Biochemist: The target is a bacterial ParE-like toxin domain-containing protein.

Target sequence: MKSSTTQRFRERLAALPERIQREARESYRLFLTAPHSSSLRFKRVNRKRPYYSARVGRNYRVLGMLEDVTINWFWIGPHDEYDRLVAALN

Starting antibody Fv, with heavy (HC) and light (LC) chains each numbered sequentially: VH: EVQLVQSGAEVKKPGSSVKVSCKASGGTLGLDIVSWVRQAPGQGLEWMGGIVSMFGSANYAQKFQGRVTITADESTSTAYMELSSLRSEDTAVYYCARDQYDSLKRTISWGQGTLVTVSS VL: NFMLTQPHSVSESPGKTVTISCTRSSGSIGDRSVYWYQQRPGSAPTTVIYRDDERPSGVPDRFSGSIDSSSNSASLTISGLKTEDEADYYCQSFDRSSGEMVFGGGTKLTVL

Modelled complex:
């Protein structure tokens, strides 16, 4: 499984505290080698569309869409914002 | 400053439908949540439903399920709310509200409101 | 779902301080969960408190918000009351499972 990021994702990531930026890079590296590691909590979050989420540190999540064999990460943010977005997906 | 501009006031007959638009003037809706909220004369605020434009998925208050359709057009940065089978008690001001957490502005922006009057 | 309960009206004199309560009926009120809106007659709502205690740009610092976990409630406090503060005030929280905006019934603030 391959991984990429959108421009929007990169802009949001750059606006976060440096600690979260480091944790995101660590999660990205782990995803490339062990995407089903329990610490990532990588899972599908919509039945109709192939949206997926993963954990970044304790309080952040990322959202991506699977296209072919590539997850394209398009959003990163705090867990409370994530919950509201996922509710809108369902 | 990002503004939400809604379509103009409408007078409708019972049994008809109305479609209200809400355009963001400062950029795309993206992942922001746009909610539709109405206020009958002299009454409080009542949530009707909401949408994430990028996902195209809407959710609705149970009271309006089956009568309301909420959509968004990402290319024009516009959300829409259509309410069908109008009754006199649907006379209200209809607002769109956008949580701007994605732009990190830490506010909810409100449209100016659209008066819909349902009368014979 | 849950309900948010507000007093129907409050009144206070110019220069004084008023507090408007917002009590959640079930489930924890939580952290960073409560929004407050001001609505003057004939106008759209505007946001005065974002996520419990944050003031959007342009909101005077005499507006403040707080949470009391023990009473499962939020409060909007307006100090140094001005006649222009006379408005309806609504609290709101999101239902995290459905995304629903849950509004309180509103409080009419009269500045006498």
């Amino acid at each position: 499984m391959k991984s990429s990021t959108t421009q929007r994702f990169r802009e949001r990531l750059a606006a976060l505290p440096e600690r979260i930026q480091r944790e995101a890079r660590e999660s990205y590296r782990l995803f490339l080698t062990a995407p089903h590691s329990s610490s990532l909590r990588f899972k599908r979050v919509n039945r109709k569309r192939p949206y997926y989420s993963a954990r970044v540190g304790r309080n952040y999540r990322v959202l991506g869409m699977l296209e072919d064999v590539t997850i394209n990460w398009f959003w990163i943010g705090p867990h409370d914002e994530y919950d509201r977005l996922v509710a809108a997906l369902n | 400053e990002v503004q939400l501009v809604q379509s103009g006031a409408e007078v409708k007959k019972p049994g008809s439908s109305v479609k209200v638009s809400c355009k963001a003037s400062g950029g795309t809706l993206g992942l922001d949540i746009v909610s539709w909220v109405r206020q009958a004369p002299g009454q409080g605020l009542e949530w009707m439903g909401g949408i994430v434009s990028m996902f195209g998925s809407a959710n609705y208050a149970q009271k309006f399920q089956g009568r309301v359709t909420i959509t968004a057009d990402e290319s024009t940065s516009t959300a829409y709310m259509e309410l069908s089978s109008l009754r006199s008690e649907d006379t209200a001001v209809y607002y769109c509200a956008r949580d701007q957490y994605d732009s990190l502005k830490r506010t909810i922006s409100w449209g100016q409101g659209t008066l819909v009057t349902v009368s014979s | 779902n849950f309900m948010l309960t507000q007093p129907h009206s409050v009144s206070e004199s110019p220069g004084k301080t008023v507090t408007i309560s917002c009590t959640r009926s079930s489930g924890s009120i939580g952290d960073r969960s409560v929004y407050w809106y001001q609505q003057r007659p004939g106008s759209a709502p505007t946001t005065v408190i974002y996520r419990d205690d944050e003031r959007p740009s342009g909101v005077p610092d005499r507006f403040s918000g707080s949470i009391d976990s023990s009473s499962n409630s939020a409060s909007l406090t307006i100090s140094g009351l001005k006649t222009e503060d006379e408005a309806d005030y609504y609290c709101q929280s999101f239902d995290r499972s459905s995304g629903e905006m849950v509004f309180g019934g509103g409080t009419k603030l009269t500045v006498l």

All structures and binding outcomes here are predictions, with no measurements behind them.

What does the first trial, HC F55->R, do?

Structural biologist: HC F55 rests against target Y51, F74, L85 and L89, with a backbone hydrogen bond to R49. Predicted affinity is essentially unchanged, so phenylalanine stays. Arginine keeps all those contacts except L85, suggesting that its long side chain can substitute for much of the ring.

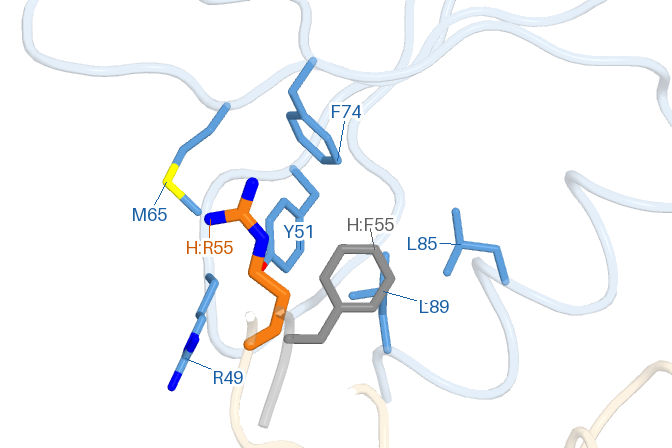
HC F55->R, with the old side chain gray, the new one orange, and target residues including Y51, F74 and L89 blue. Only one of the repeated predictions is pictured each time, with dashes for its possible hydrogen bonds; the description keeps to bonds found in a majority of the models.

Biochemist: What about HC L31->I, Y101->V and S103->T together?

Structural biologist: HC L31 touches target F74 and W75, HC Y101 meets target E81 and L85, and HC S103 has no steady partner. The calculation disfavors the set. No reliable pose emerges to explain why.

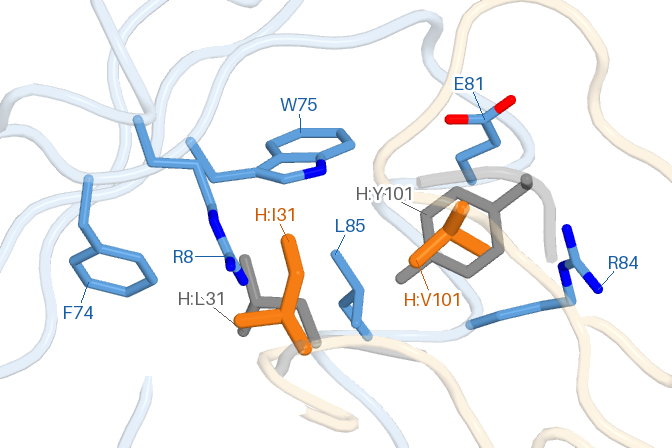
HC Y101->V and L31->I near target F74, W75, E81 and L85.

Biochemist: And HC L31->M, M54->Q and D102->W?

Structural biologist: HC L31 and M54 share target F74, while HC D102 forms salt bridges with target R8 and R12. Predicted affinity is lower. The binding geometry is uncertain, though losing an acid beside two arginines may contribute.

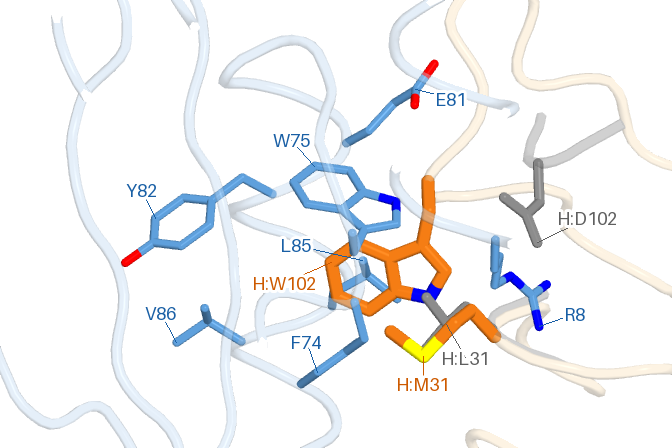
HC D102->W and L31->M, laid onto the earlier pose, near target R8, F74 and W75.

Biochemist: How do LC R32->Q and Y35->I fare?

Structural biologist: LC R32 has no lasting contact, and LC Y35 only grazes target R84. Predicted affinity is much higher, making this the best design so far. Glutamine lies against target D80 and hydrogen-bonds to D83, while isoleucine remains peripheral. LC S33 also gains a hydrogen bond to target D80. A better polar fit to this acidic helix is plausible, but neither mutation is tested alone.

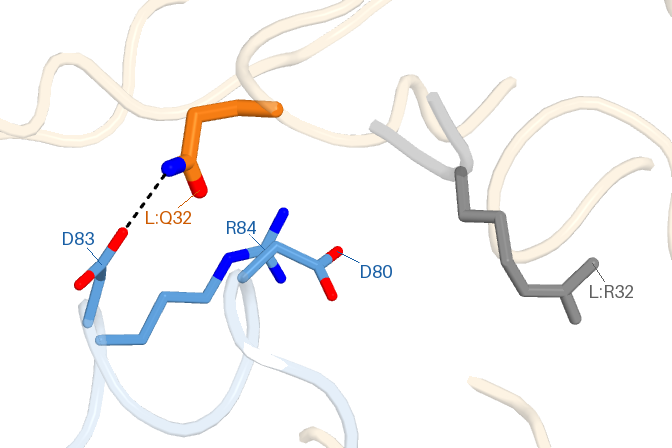
LC R32->Q near target D80, D83 and R84, with the old binder laid onto the new pose.

Biochemist: From there, what happens with HC M54->G and N59->S?

Structural biologist: HC M54 now just brushes target R8 and R49, as HC N59 does target A87 and N90. The pair is strongly disfavored by the calculation. Neither replacement holds a contact, the pose shifts, and HC D102 loses its salt bridge to target R8. Glycine may loosen the CDR-H2 loop.

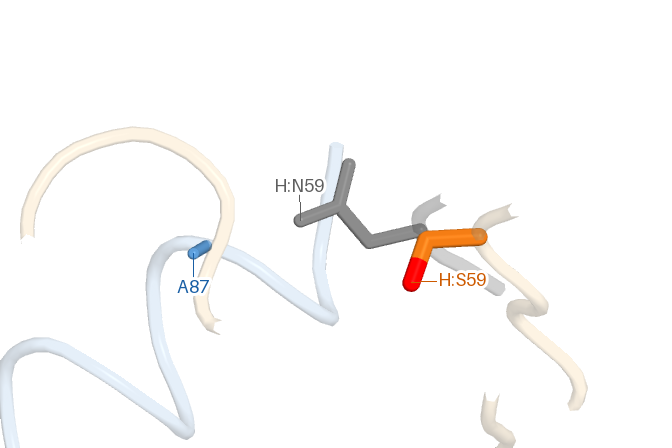
HC N59->S beside target A87.

Biochemist: What does HC Y101->H do alone?

Structural biologist: Here the tyrosine, in CDR-H3, covers target W75, G77, P78 and E81. Predicted affinity is higher, and histidine is carried forward. It settles against target W75 and L85, while HC R106 gains a salt bridge to target E81. The smaller ring may fit this spot better.

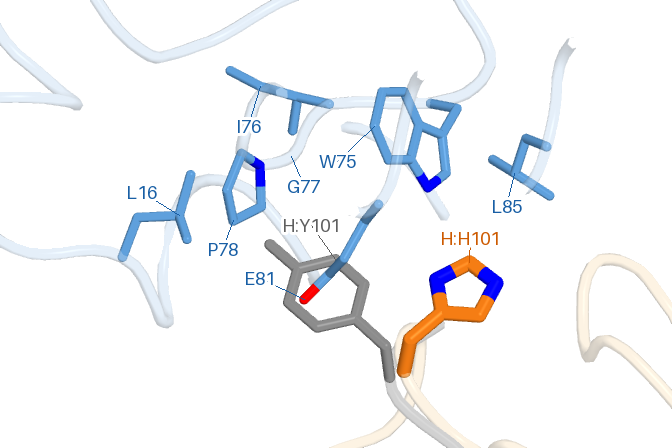
HC Y101->H among target W75, P78, E81 and L85.

Biochemist: And HC H101->R with LC F94->I?

Structural biologist: The histidine touches target W75 and L85, and LC F94 lies along target D83, R84 and A87. Predicted affinity is much lower. Both rings may supply useful packing, but there is no dependable pose to check that against.

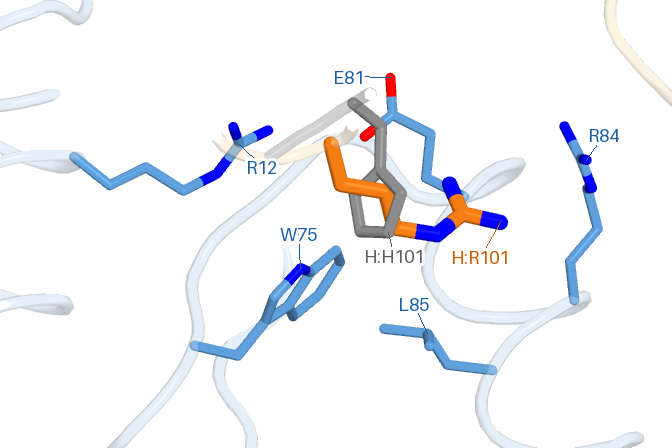
HC H101->R near target R12, W75, E81 and L85.

Biochemist: What about HC L31->I with H101->Y?

Structural biologist: The leucine contacts target F74 and W75, the histidine W75 and L85. The calculation strongly disfavors this pair. Isoleucine keeps both aromatic partners and adds target L85, while tyrosine meets target E81 and L85 and makes a backbone hydrogen bond to R12. However, HC V52, HC N59 and LC M101 lose contacts along the target helix, so local gains may come at the expense of the wider fit.

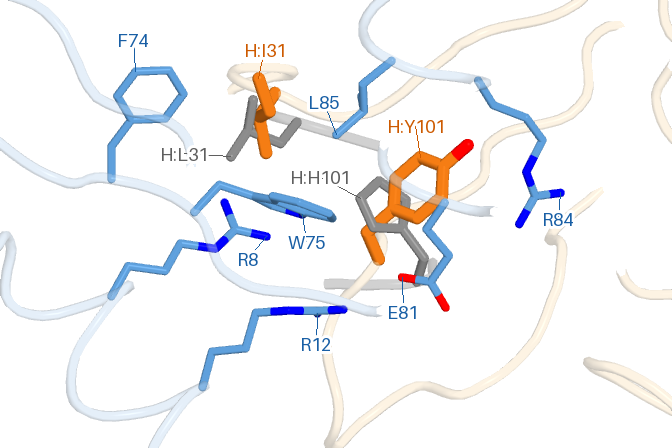
HC H101->Y and L31->I near target R12, F74, W75 and L85.

Biochemist: Suppose HC H101->F comes with LC I35->Y?

Structural biologist: HC H101 sits on target W75 and L85, while LC I35 scarcely reaches target R84. Predicted affinity is lower. Phenylalanine contacts target E81, R84 and L85, and tyrosine hydrogen-bonds to R84, but LC F94 loses target D83 and A87. The larger residues may disturb neighboring packing.

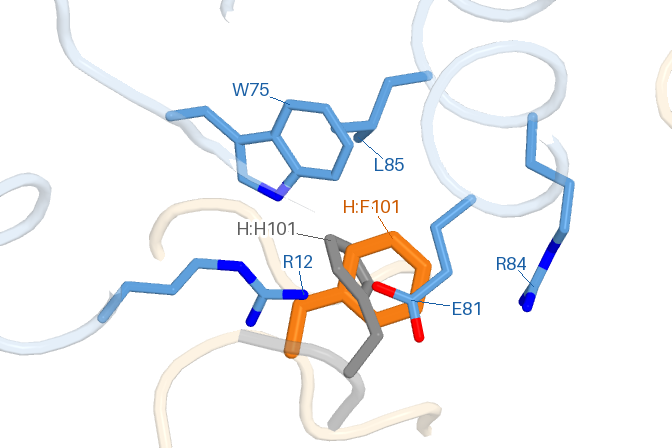
HC H101->F near target W75, E81, R84 and L85.

Biochemist: What comes of HC F55->S?

Structural biologist: The ring spans target Y51, F74, L85, A88 and L89. With serine, predicted affinity is far lower. The backbone hydrogen bond to target R49 survives, but this residue's packing disappears. Since arginine is tolerated in the starting design, the likely need is enough side chain to cover this hydrophobic patch.

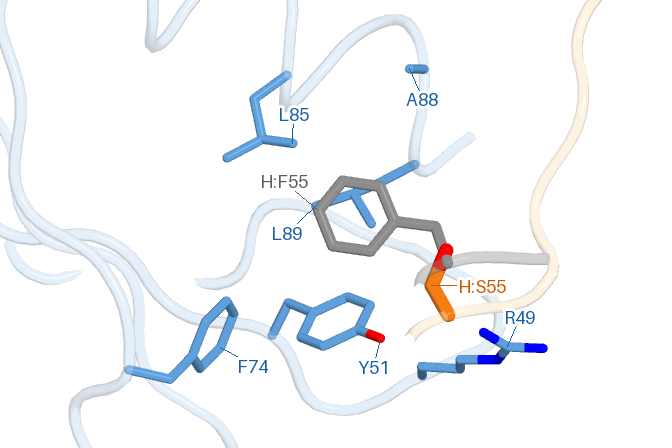
HC F55->S facing target R49, Y51, F74 and L89.

Biochemist: How about HC K105->E and LC M101->E?

Structural biologist: HC K105 has no stable target partner, and LC M101 leans on target R84. The calculation favors the pair, so both join the best design so far. LC E101 forms a salt bridge with target R84, while HC E105 stays unengaged. That charge pairing is the likeliest explanation, though the trial does not separate the mutations.

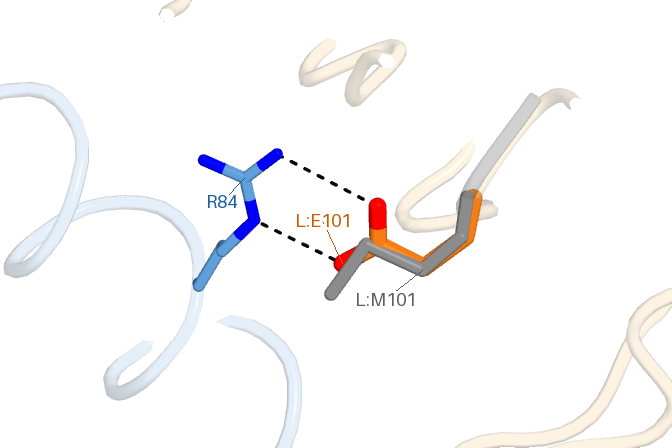
LC M101->E beside target R84.

Biochemist: And HC I33->Y with LC S33->Y and LC R96->H?

Structural biologist: HC I33 touches target R84 and L85, LC S33 hydrogen-bonds to target D80, and LC R96 forms a salt bridge with target D83. This set is heavily disfavored by the calculation. The binder cannot be placed with confidence, so crowding by the tyrosines and a lost charge pair are only possibilities.

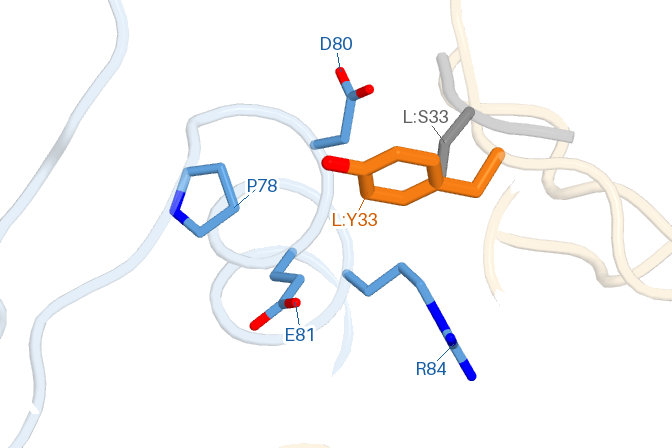
LC S33->Y near target P78, D80, E81 and R84.

Biochemist: What do HC G30->D and R106->D do?

Structural biologist: The glycine has no regular contact, and the arginine pairs with target E81 while lying near the like-charged R12. Predicted affinity is much lower. HC D30 gains a salt bridge to target R8, but HC D106 merely skims target R12. Replacing a positive charge with a negative one near target E81 may be costly, as may losing glycine's flexibility.

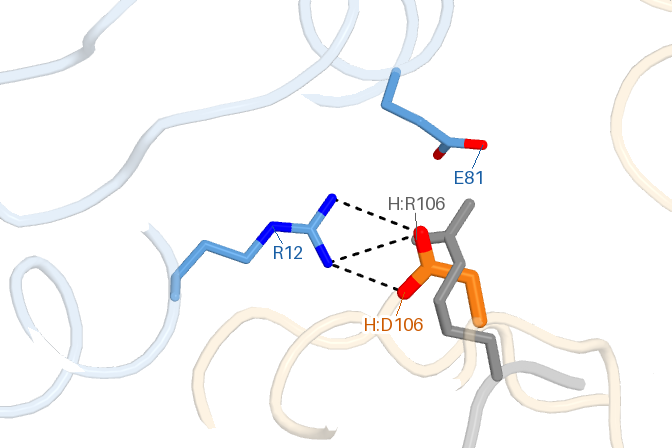
HC R106->D near target R12 and E81.

Biochemist: What about HC Q100->L, HC T107->D and LC S33->R?

Structural biologist: Only the serine steadily engages the target, through hydrogen bonds to D80. Predicted affinity is higher, and all three are kept. LC R33 retains the backbone hydrogen bond, lies against target P78 and D80, and forms salt bridges with D80 and E81. It seems to take over charge pairings that LC R51 and HC R106 lose. The two HC replacements make no steady contact but could contribute indirectly.

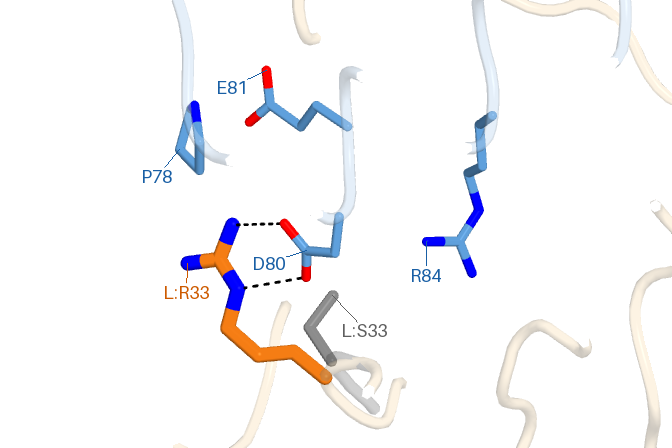
LC S33->R near target P78, D80 and E81.

Biochemist: On that background, what does HC H101->Y do?

Structural biologist: Histidine now touches target L85 and has a backbone hydrogen bond to R12. The mutation is disfavored by the calculation. Tyrosine keeps both interactions and adds target E81, so the contacts do not explain the preference.

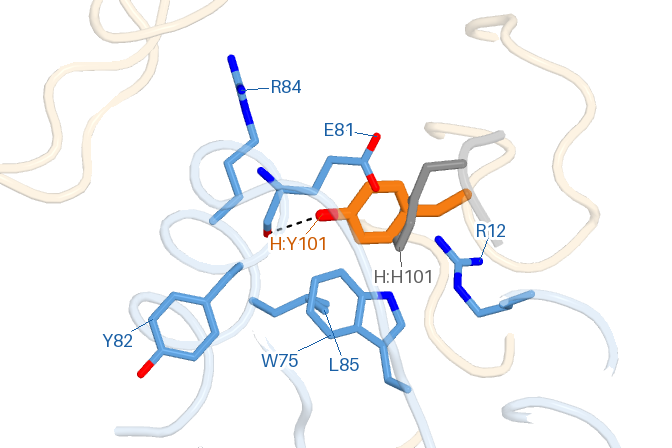
HC H101->Y near target R12, E81 and L85.

Biochemist: And HC L31->V with F55->H?

Structural biologist: The leucine contacts target R8, F74 and W75, and the phenylalanine covers target Y51, F74, L85 and L89. Predicted affinity is far lower. Valine retains only F74. Histidine hydrogen-bonds to target Y51 and still touches L89, but gives up F74, L85 and the backbone bond to R49. Thinner hydrophobic coverage is the probable cause.

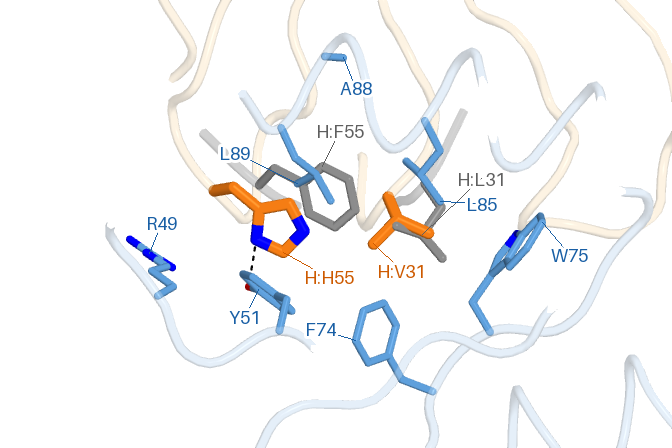
HC F55->H and L31->V near target Y51, F74, W75 and L89.

Biochemist: Which design comes out best overall?

Structural biologist: It carries HC Q100->L, Y101->H, K105->E and T107->D, with LC R32->Q, S33->R, Y35->I and M101->E. Its predicted affinity is much higher than the starting design's, and its interface is modelled with confidence.

Final design: VH: EVQLVQSGAEVKKPGSSVKVSCKASGGTLGLDIVSWVRQAPGQGLEWMGGIVSMFGSANYAQKFQGRVTITADESTSTAYMELSSLRSEDTAVYYCARDLHDSLERDISWGQGTLVTVSS VL: NFMLTQPHSVSESPGKTVTISCTRSSGSIGDQRVIWYQQRPGSAPTTVIYRDDERPSGVPDRFSGSIDSSSNSASLTISGLKTEDEADYYCQSFDRSSGEEVFGGGTKLTVL

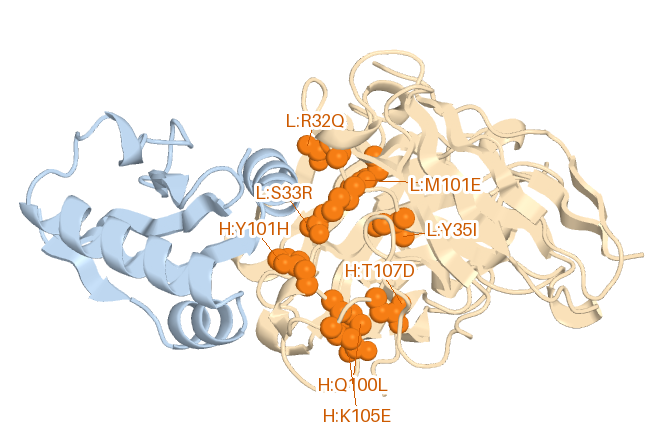
The final complex, with the target pale blue, the binder pale orange, and side chains that differ from the start as orange spheres.

Biochemist: So what does this target want from a binder?

Structural biologist: The predictions favor substantial nonpolar side chains, HC L31, I33 and F55, over the target surface formed by Y51, F74, W75, L85 and L89. At HC 101 they prefer histidine to tyrosine, a comparison isolated in both directions.

Around that patch, they favor complementary polar groups: LC Q32, R33, R51 and R96 facing target D80, E81 and D83, with LC E101 against target R84 and HC D102 against target R8. Support for these comes from modelled contacts and combined mutations.

The clearest thing to avoid is a small side chain at HC 55. Combined trials also caution against replacing HC L31 or LC F94, trimming HC M54 and N59, placing tyrosine at position 33 of both chains, or putting acids at HC 30 and 106.